Residue edits in a minibinder modelled against a bacterial protein-tyrosine-phosphatase

The starting design was a 92-residue helical minibinder that rested its first and fifth helices against the target, a bacterial protein-tyrosine-phosphatase. No structure or outcome described here was measured; all were computed.

Target sequence: MKKILFVCLGNICRSPSAEAVFAAKAQAACYPVIVDSAGTGNWHVGEPPYGPMQQAAQRRGYDLSSLRARQITASDFEGFDLIVAMDEANLRDIERLRPSGSETPVTLMMSYAPETGERAVPDPYYTRDFDEALNLIEAAANGLLASLTN

Starting binder sequence: SKEREKRYRKVKRYMRNFIDFLLEKYPSEELKELFEEFLKNAKNLEDLKEYKEKFVEVIKKLYEENEEYQKDNDFAYRLEIAKRQFEAYFLQ

Predicted complex (target, then binder):
Amino acid sequence: MKKILFVCLGNICRSPSAEAVFAAKAQAACYPVIVDSAGTGNWHVGEPPYGPMQQAAQRRGYDLSSLRARQITASDFEGFDLIVAMDEANLRDIERLRPSGSETPVTLMMSYAPETGERAVPDPYYTRDFDEALNLIEAAANGLLASLTN
Amino acid sequence: SKEREKRYRKVKRYMRNFIDFLLEKYPSEELKELFEEFLKNAKNLEDLKEYKEKFVEVIKKLYEENEEYQKDNDFAYRLEIAKRQFEAYFLQ
Repeated sequence: MKKILFVCLGNICRSPSAEAVFAAKAQAACYPVIVDSAGTGNWHVGEPPYGPMQQAAQRRGYDLSSLRARQITASDFEGFDLIVAMDEANLRDIERLRPSGSETPVTLMMSYAPETGERAVPDPYYTRDFDEALNLIEAAANGLLASLTN
Repeated sequence: SKEREKRYRKVKRYMRNFIDFLLEKYPSEELKELFEEFLKNAKNLEDLKEYKEKFVEVIKKLYEENEEYQKDNDFAYRLEIAKRQFEAYFLQ
């Protein structure tokens, strides 16, 4: 069973959304997977996802309410088969944490939806556009699922 | 080009949304004056990059000069977000 970790900066907007969105799509496709999310920073450890993000996700049928922010650690490289970063800064932060000898792949979320032309999932804490982030996350989640089931 | 103009409008919108929201939560005359200057004078991607650096400097100054903001995890988080946005939007 594949274990996939979604990672952004704070683990309150993008990565908990990616976790919930991918879990729902995998379940609908009968693809067994273990998913989780984490942040590269620790500002929000223990907090639920950001309210406006929860509201935008809930309008699409995704329930983020039980998720709590945590910080990624070096042990996550052993605990997961794939780590997916929301943007390049997240990817660089994750790679700085990689233990010696770890070969766990770390990929960019938007690499699974190249048709969008976007290189990153925009941070809605900055853009204030939660639907834009969810549109991209859904497109990328579809592509990720396709890459695992071919 | 049309692609540069499209990127300029998107990035200016994001910067506007971010600073406007920040000012609503953390009022500051210095930041407000810079924001008004930005709205009036930023005409291209190069201007946006320059104003982004100025915004980061003012927000950093607000953080360093205010113990209340130093104790506010959300302010510190927004400062980190401001610093990170340079790479995501200006070189693509």

Binder helix 1 lay along target Tyr126, Thr127 and Arg128, and made polar contacts with target Glu118 and Glu132. Helix 5 spanned target Leu9, Gly10, Trp43, His44, Tyr125 and Tyr126, and formed salt bridges to target Arg92 and Asp93. Each candidate was made by editing the best binder so far, called the template, and was compared with it.

Candidate 1. The edits were p.Asp74Tyr and p.Ala76Phe, in helix 5. Asp74 had packed against and hydrogen-bonded to target Tyr125, while Ala76 had grazed target Trp43. The candidate was predicted to associate far less readily than the template and was dropped. Tyr74 turned to target His44 and Glu47, Phe76 still only grazed Trp43, and binder Tyr77 lost its hydrogen bond to the backbone of target Gly10. The added bulk may have disturbed the seating of the helix.

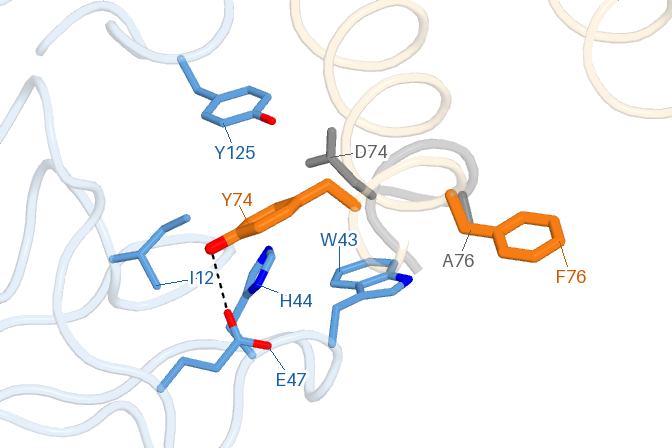
Binder edits p.Asp74Tyr and p.Ala76Phe, with old side chains gray, new ones orange, and target Ile12, Trp43, His44, Glu47 and Tyr125 blue. Only one of the repeated predictions is pictured each time, with dashes for its possible hydrogen bonds; the discussion ignores those that don't recur across predictions.

Candidate 2. Edit p.Gln85Lys, in helix 5, accompanied p.Gln92Asp at the binder's tail. Gln85 had rested on target Tyr126, and Gln92 had brushed target Arg119. In the modelled complex, the candidate bound far less favorably and was discarded. Lys85 formed salt bridges with target Asp87 and Asp123 but approached target Arg14, while Asp92 made no stable contact. Repulsion and the cost of burying a charge may have outweighed the new pairings.

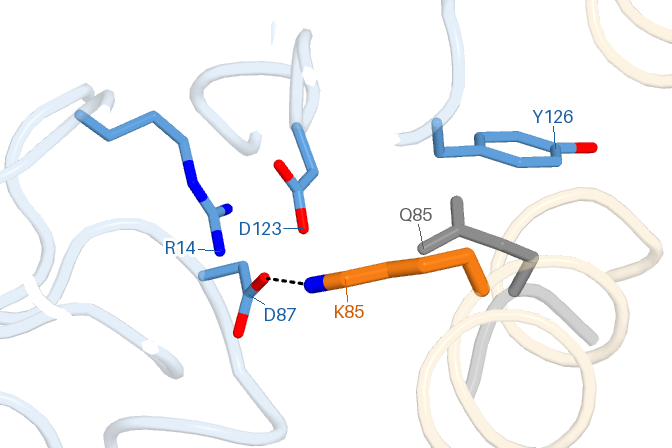
Edit p.Gln85Lys with target Arg14, Asp87, Asp123 and Tyr126.

Candidate 3. Helix 5 received p.Asn73Tyr and p.Arg78Trp. Asn73 had skimmed target Trp43; Arg78 had packed against and hydrogen-bonded to target Tyr125, near the like charge of target Arg128. The predicted effect was much weaker binding, so the template stood. Tyr73 packed on Trp43 and Trp78 preserved the Tyr125 contacts, but binder Asp74 lost its hydrogen bond. Crowding by the rings was possible, although the contacts did not clearly explain the decline.

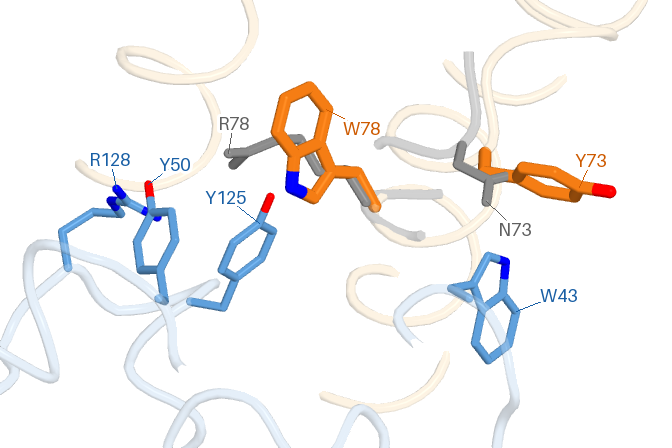
Edits p.Asn73Tyr and p.Arg78Trp with target Trp43, Tyr50, Tyr125 and Arg128.

Candidate 4. Edits p.Ile81Leu and p.Arg84Gln lay in helix 5. Ile81 had packed on target Tyr125 and Tyr126; Arg84 had touched target Leu9 and paired with target Asp93. The candidate was expected to associate about as readily as the template, which was retained. Leu81 kept the tyrosine contacts and reached Leu9, while Gln84 stayed on Leu9 without the salt bridge. Either that bridge mattered little or the extra packing offset its loss.

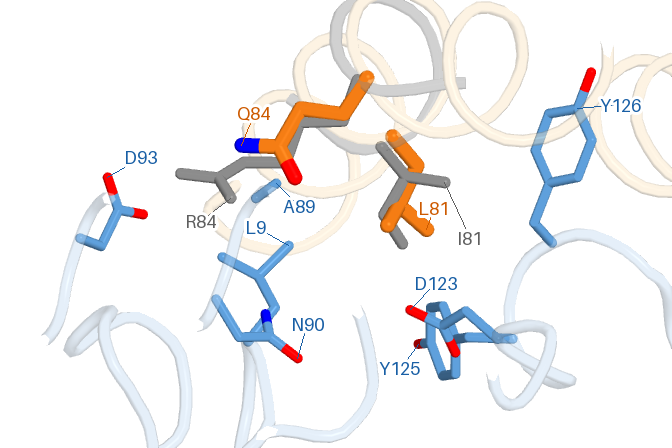
Edits p.Ile81Leu and p.Arg84Gln with target Leu9, Asp93, Tyr125 and Tyr126.

Candidate 5. Edit p.Phe21Arg, in helix 1, was combined with p.Asp74Leu. Phe21 had lain against target Arg128, and Asp74 had hydrogen-bonded to target Tyr125. Modelled binding was less favorable, and neither edit was kept. Arg21 gained a hydrogen bond to target Tyr50 but put a positive charge beside Arg128, plausibly a poorer partner for it than an aromatic face. Leu74 only brushed target His44 and Tyr125.

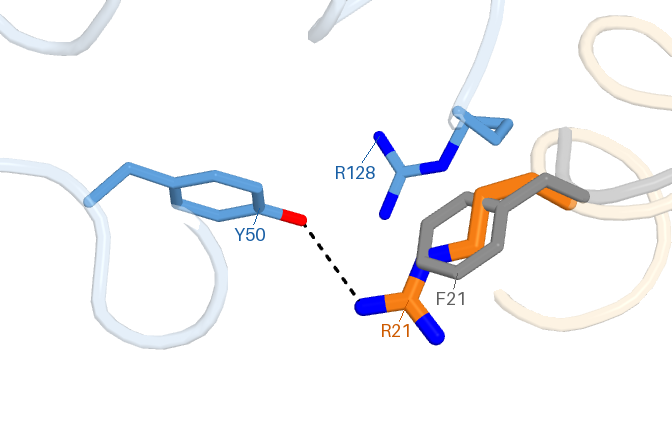
Edit p.Phe21Arg with target Tyr50 and Arg128.

Candidate 6. The edits were p.Tyr77Phe and p.Glu87Trp, in helix 5. Tyr77 had sat among target Leu9, Gly10, Trp43, His44 and Tyr125, hydrogen-bonding to the Gly10 backbone; Glu87 had paired with target Arg92. The predicted effect was stronger binding, and this candidate became the template. Phe77 kept the packing without the hydrogen bond, Trp87 found no stable partner, and binder Phe21 reached Tyr125. The pocket may have preferred a ring with no hydroxyl to bury, but neither edit was tested alone.

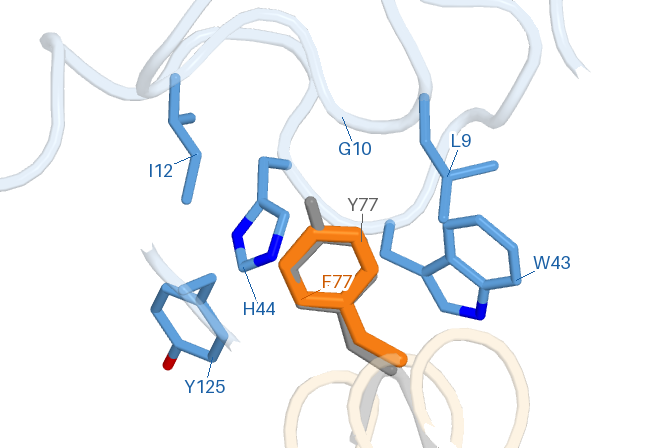
Edit p.Tyr77Phe with target Leu9, Gly10, Ile12, Trp43, His44 and Tyr125.

Candidate 7. Edit p.Asn17Phe, in helix 1, came with p.Gln92Asn. Asn17 had hydrogen-bonded to the backbone of target Thr127 and packed on target Arg128; binder Gln92 had no lasting contact in this template. The candidate was predicted to associate far less readily and was set aside. Phe17 still touched Arg128 but could not form the hydrogen bond. Since Asn92 also remained free, position 17 was the likelier cause.

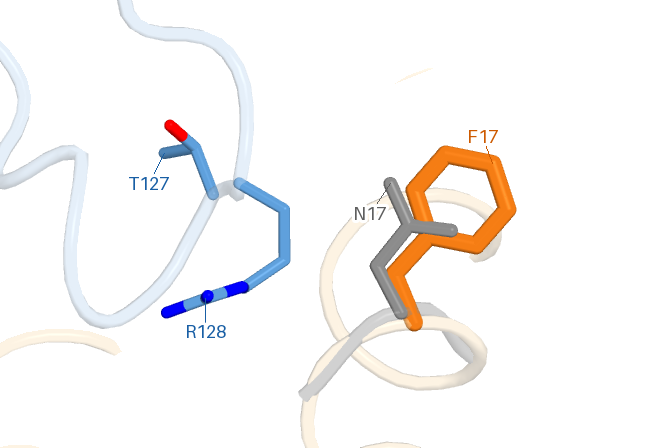
Edit p.Asn17Phe with target Thr127 and Arg128.

Candidate 8. Here p.Asn17Phe was paired with p.Ala76Leu. Asn17 had contacted target Thr127 and Arg128, and Ala76 had lain at the edge of target Trp43. In the modelled complex, binding was far less favorable, leaving the template unchanged. Phe17 rested on Thr127 without a hydrogen bond, Leu76 stayed peripheral, and binder Tyr89 left target Tyr126. The result again suggested that packing could not replace the amide's bond to the backbone.

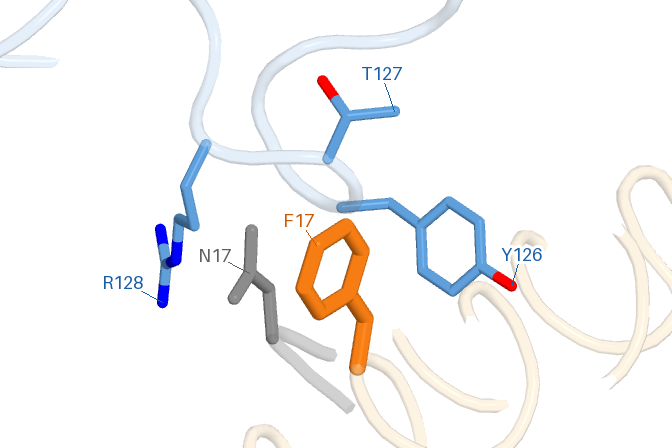
Edit p.Asn17Phe with target Tyr126, Thr127 and Arg128.

Candidate 9. Helix 1 received p.Val11Ile and p.Lys12Arg, at positions that had no persistent contact with the target. Predicted binding was neither appreciably stronger nor weaker, and the edits were not adopted. The new side chains also stayed clear of the target, as might be expected of conservative changes outside the interface.

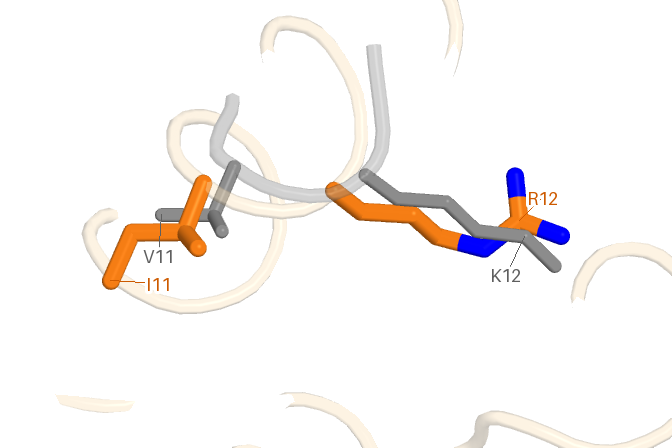
Edits p.Val11Ile and p.Lys12Arg, with no target residue near enough to be drawn.

Candidate 10. Edits p.Phe18Val, in helix 1, and p.Glu80Asp, in helix 5, replaced residues that had packed on target Tyr126 and Trp43, respectively. The candidate was expected to associate far less readily and was dropped. Its position on the target could not be modelled reliably, so new contacts could not be assigned. Shortening both side chains may have removed support from each helix at once.

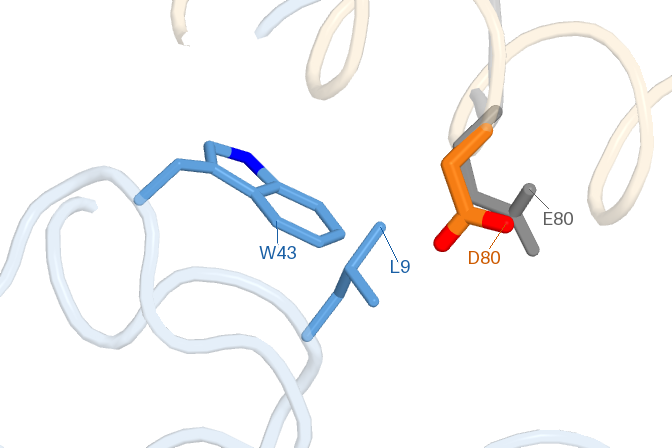
Edit p.Glu80Asp with target Leu9 and Trp43.

Candidate 11. The edits were p.Tyr14Leu and p.Phe21Met, in helix 1. Tyr14 had packed on target Tyr126 and Thr127 and hydrogen-bonded to target Glu132; Phe21 had touched target Tyr125 and Arg128. Modelled binding was far less favorable, and the template stood. Leu14 kept the packing but not the hydrogen bond, Met21 lost Tyr125, and binder Asn17 came away from Thr127 and Arg128. The aromatic residues may have jointly held this helix in place.

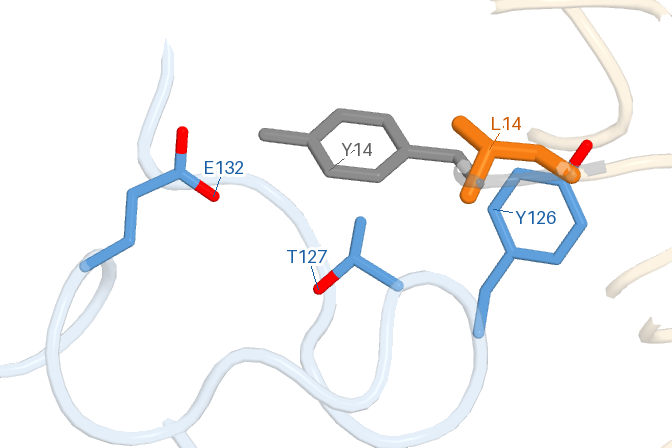
Edit p.Tyr14Leu with target Tyr126, Thr127 and Glu132.

Candidate 12. Edits p.Arg84His and p.Gln85His were adjacent in helix 5. Arg84 had contacted target Leu9 and Asp93, and Gln85 had packed on target Asp123 and Tyr126. The predicted effect was much weaker binding, and both were discarded. His84 disengaged, while His85 merely skimmed target Leu9, Asp87 and Asp123. Because candidate 4 had tolerated losing the Asp93 salt bridge, lost packing was the more plausible explanation.

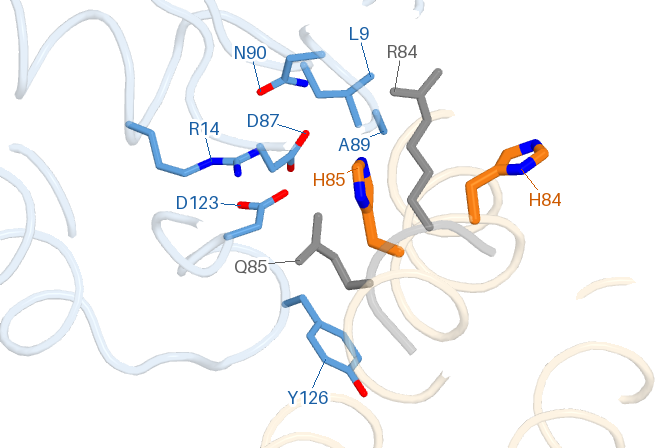
Edits p.Arg84His and p.Gln85His with target Leu9, Arg14, Asp87, Asp123 and Tyr126.

Candidate 13. Edit p.Lys52His, in helix 3, accompanied p.Arg78Ser. Lys52 had made no stable target contact, and Arg78 only grazed target Tyr125 in this template. The candidate was predicted to associate more readily and became the new template. His52 lightly touched target Tyr126, and Ser78 still grazed Tyr125. Binder Tyr14 regained packing on target Glu132 and binder Phe77 reached target Ile12, although binder Asp74 lost its hydrogen bond to Tyr125. Removing a long cationic side chain may have eased the fit, but the contacts did not establish which edit helped.

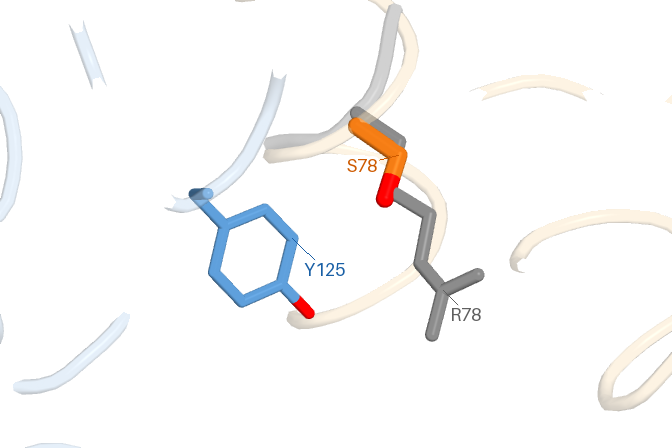
Edit p.Arg78Ser with target Tyr125.

Candidate 14. The edits were p.Phe21Leu and p.Phe77Val. Phe21 had rested on target Tyr125 and Arg128, and Phe77 had filled the pocket lined by target Leu9, Gly10, Ile12, Trp43, His44 and Tyr125. In the modelled complex, the candidate bound far less favorably and was not kept. Leu21 retained only Arg128, and Val77 only Trp43 and His44. These smaller side chains probably left the pocket underfilled and Tyr125 less covered.

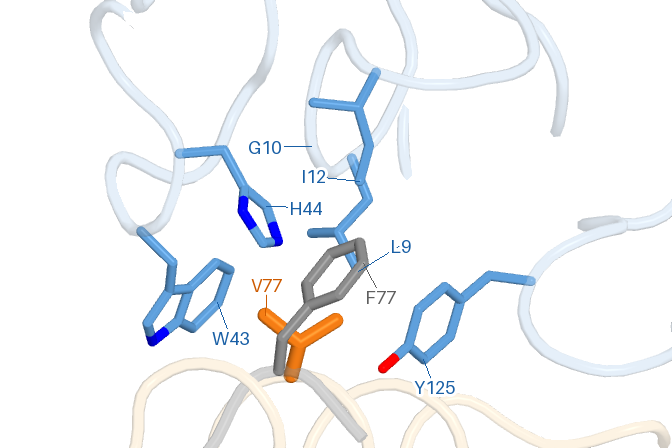
Edit p.Phe77Val with target Leu9, Gly10, Ile12, Trp43, His44 and Tyr125.

Candidate 15. Edits p.Phe18Leu and p.Gln85Asn replaced residues that had both packed on target Tyr126. The expected effect was much weaker binding, so the template was retained. Leu18 still touched Tyr126, but Asn85 lost it and only brushed target Asp87 and Asp123. The shorter amide, the loss of aromatic packing, or both may have been responsible.

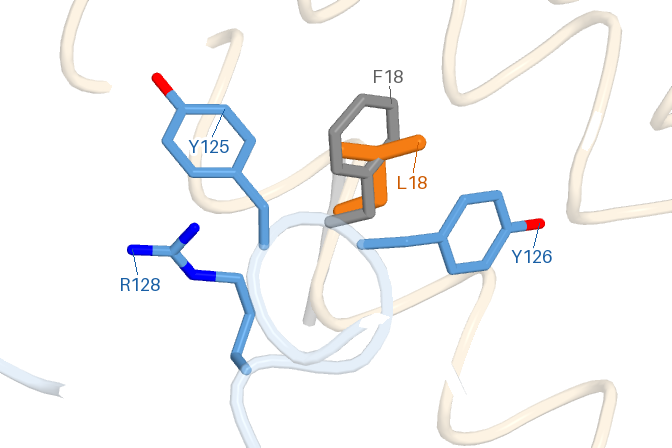
Edit p.Phe18Leu with target Tyr125, Tyr126 and Arg128.

Candidate 16. Helix 1 received p.Lys10Phe and p.Asn17Leu. Lys10 had formed a salt bridge with target Glu118, and Asn17 had hydrogen-bonded to the target Thr127 backbone while touching target Arg128. The candidate was predicted to associate far less readily and was dropped. Phe10 settled on target Pro122 and Leu17 on Thr127, while binder Ile81 left target Tyr125. Nonpolar contact apparently compensated poorly for the polar links.

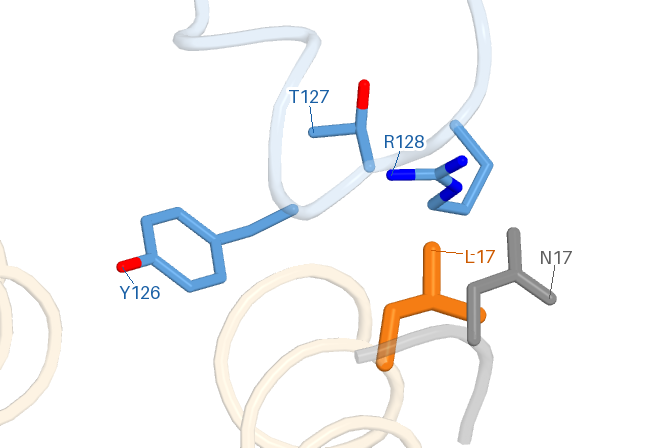
Edit p.Asn17Leu with target Tyr126, Thr127 and Arg128.

Candidate 17. The edits were p.Asp74Ile and p.Phe77His. Asp74 had only skimmed target His44 and Tyr125 in this template, whereas Phe77 had occupied the pocket between them. Modelled binding was less favorable, and neither edit was adopted. His77 hydrogen-bonded to His44 but lost target Gly10 and Ile12; Ile74 barely reached Tyr125. A smaller, more polar ring probably filled the pocket less well, though the edit at 74 may have contributed.

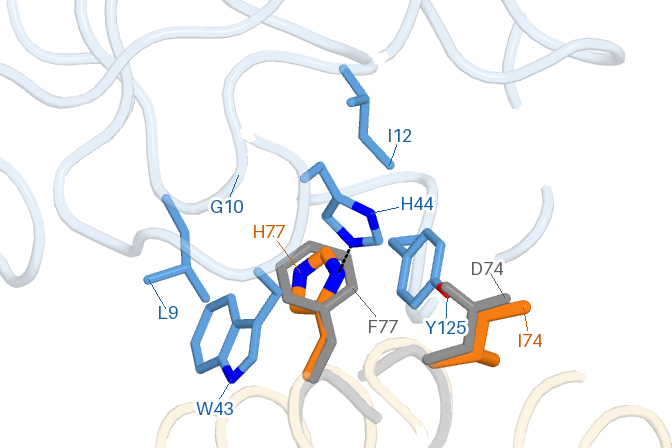
Edits p.Asp74Ile and p.Phe77His with target Leu9, Gly10, Ile12, Trp43, His44 and Tyr125.

Candidate 18. Edit p.Tyr14Phe was combined with p.Glu80Met. Tyr14 had packed on target Tyr126, Thr127 and Glu132, hydrogen-bonding to the glutamate; Glu80 had lain against target Trp43. The predicted effect was much weaker binding, and the template stood. Phe14 kept Tyr126 and Thr127 but lost Glu132, while Met80 stayed on Trp43. Together with candidate 11, this pointed to the tyrosine hydroxyl, without excluding a cost at position 80.

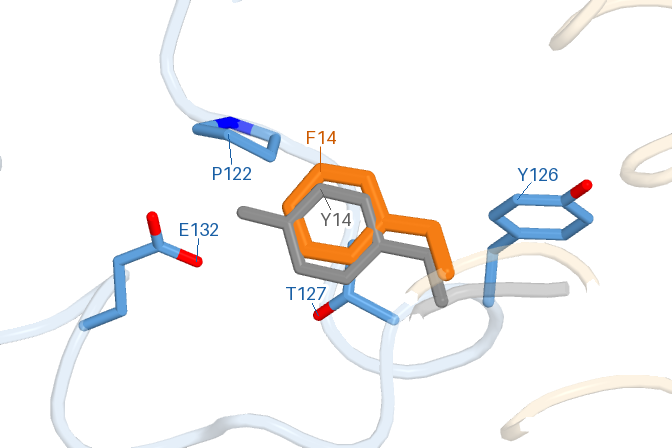
Edit p.Tyr14Phe with target Pro122, Tyr126, Thr127 and Glu132.

The best design overall was candidate 13, carrying p.Lys52His, p.Tyr77Phe, p.Arg78Ser and p.Glu87Trp. It was predicted to bind far more favorably than the starting design, with a confidently modelled interface. In that model, binder Trp87 packed on target Arg92, and binder Arg13 paired with target Asp129.

Final binder sequence: SKEREKRYRKVKRYMRNFIDFLLEKYPSEELKELFEEFLKNAKNLEDLKEYHEKFVEVIKKLYEENEEYQKDNDFAFSLEIAKRQFWAYFLQ

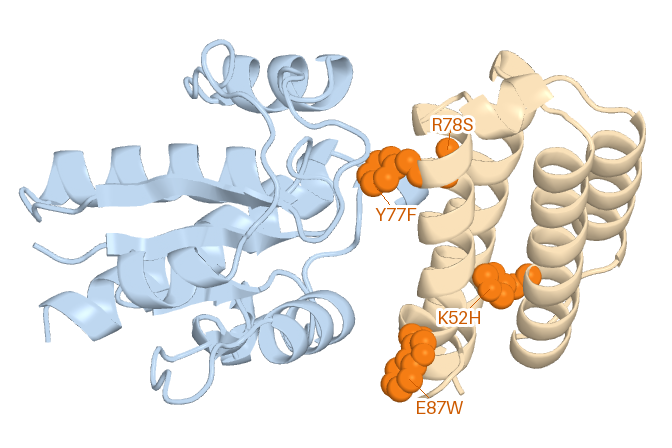
The whole final complex, with the target pale blue, the binder pale orange, and side chains differing from the start as orange spheres.

Because edits came in pairs, the preferences at individual positions remained inferences. On binder helix 1, the predictions favored a tyrosine at 14 to hydrogen-bond with target Glu132, an asparagine at 17 for the target Thr127 backbone, and phenylalanines at 18 and 21 against target Tyr125, Tyr126 and Arg128. On helix 5, they favored phenylalanine at 77 in the pocket between target Leu9, Trp43 and Tyr125, an aliphatic residue at 81, and glutamine at 85 against target Tyr126. Long polar side chains suited binder positions 80 and 84, beside target Trp43 and Leu9, and a small one suited 78.

The predictions argued against shrinking the aromatic side chains, replacing Asn17 or Asp74 with hydrophobic residues, adding bulk at binder positions 73 and 76, and placing positive charge near target Arg14 or Arg128. New hydrogen bonds and salt bridges did not in themselves improve predicted binding; the favored designs combined close aromatic packing with the existing polar links from helix 1.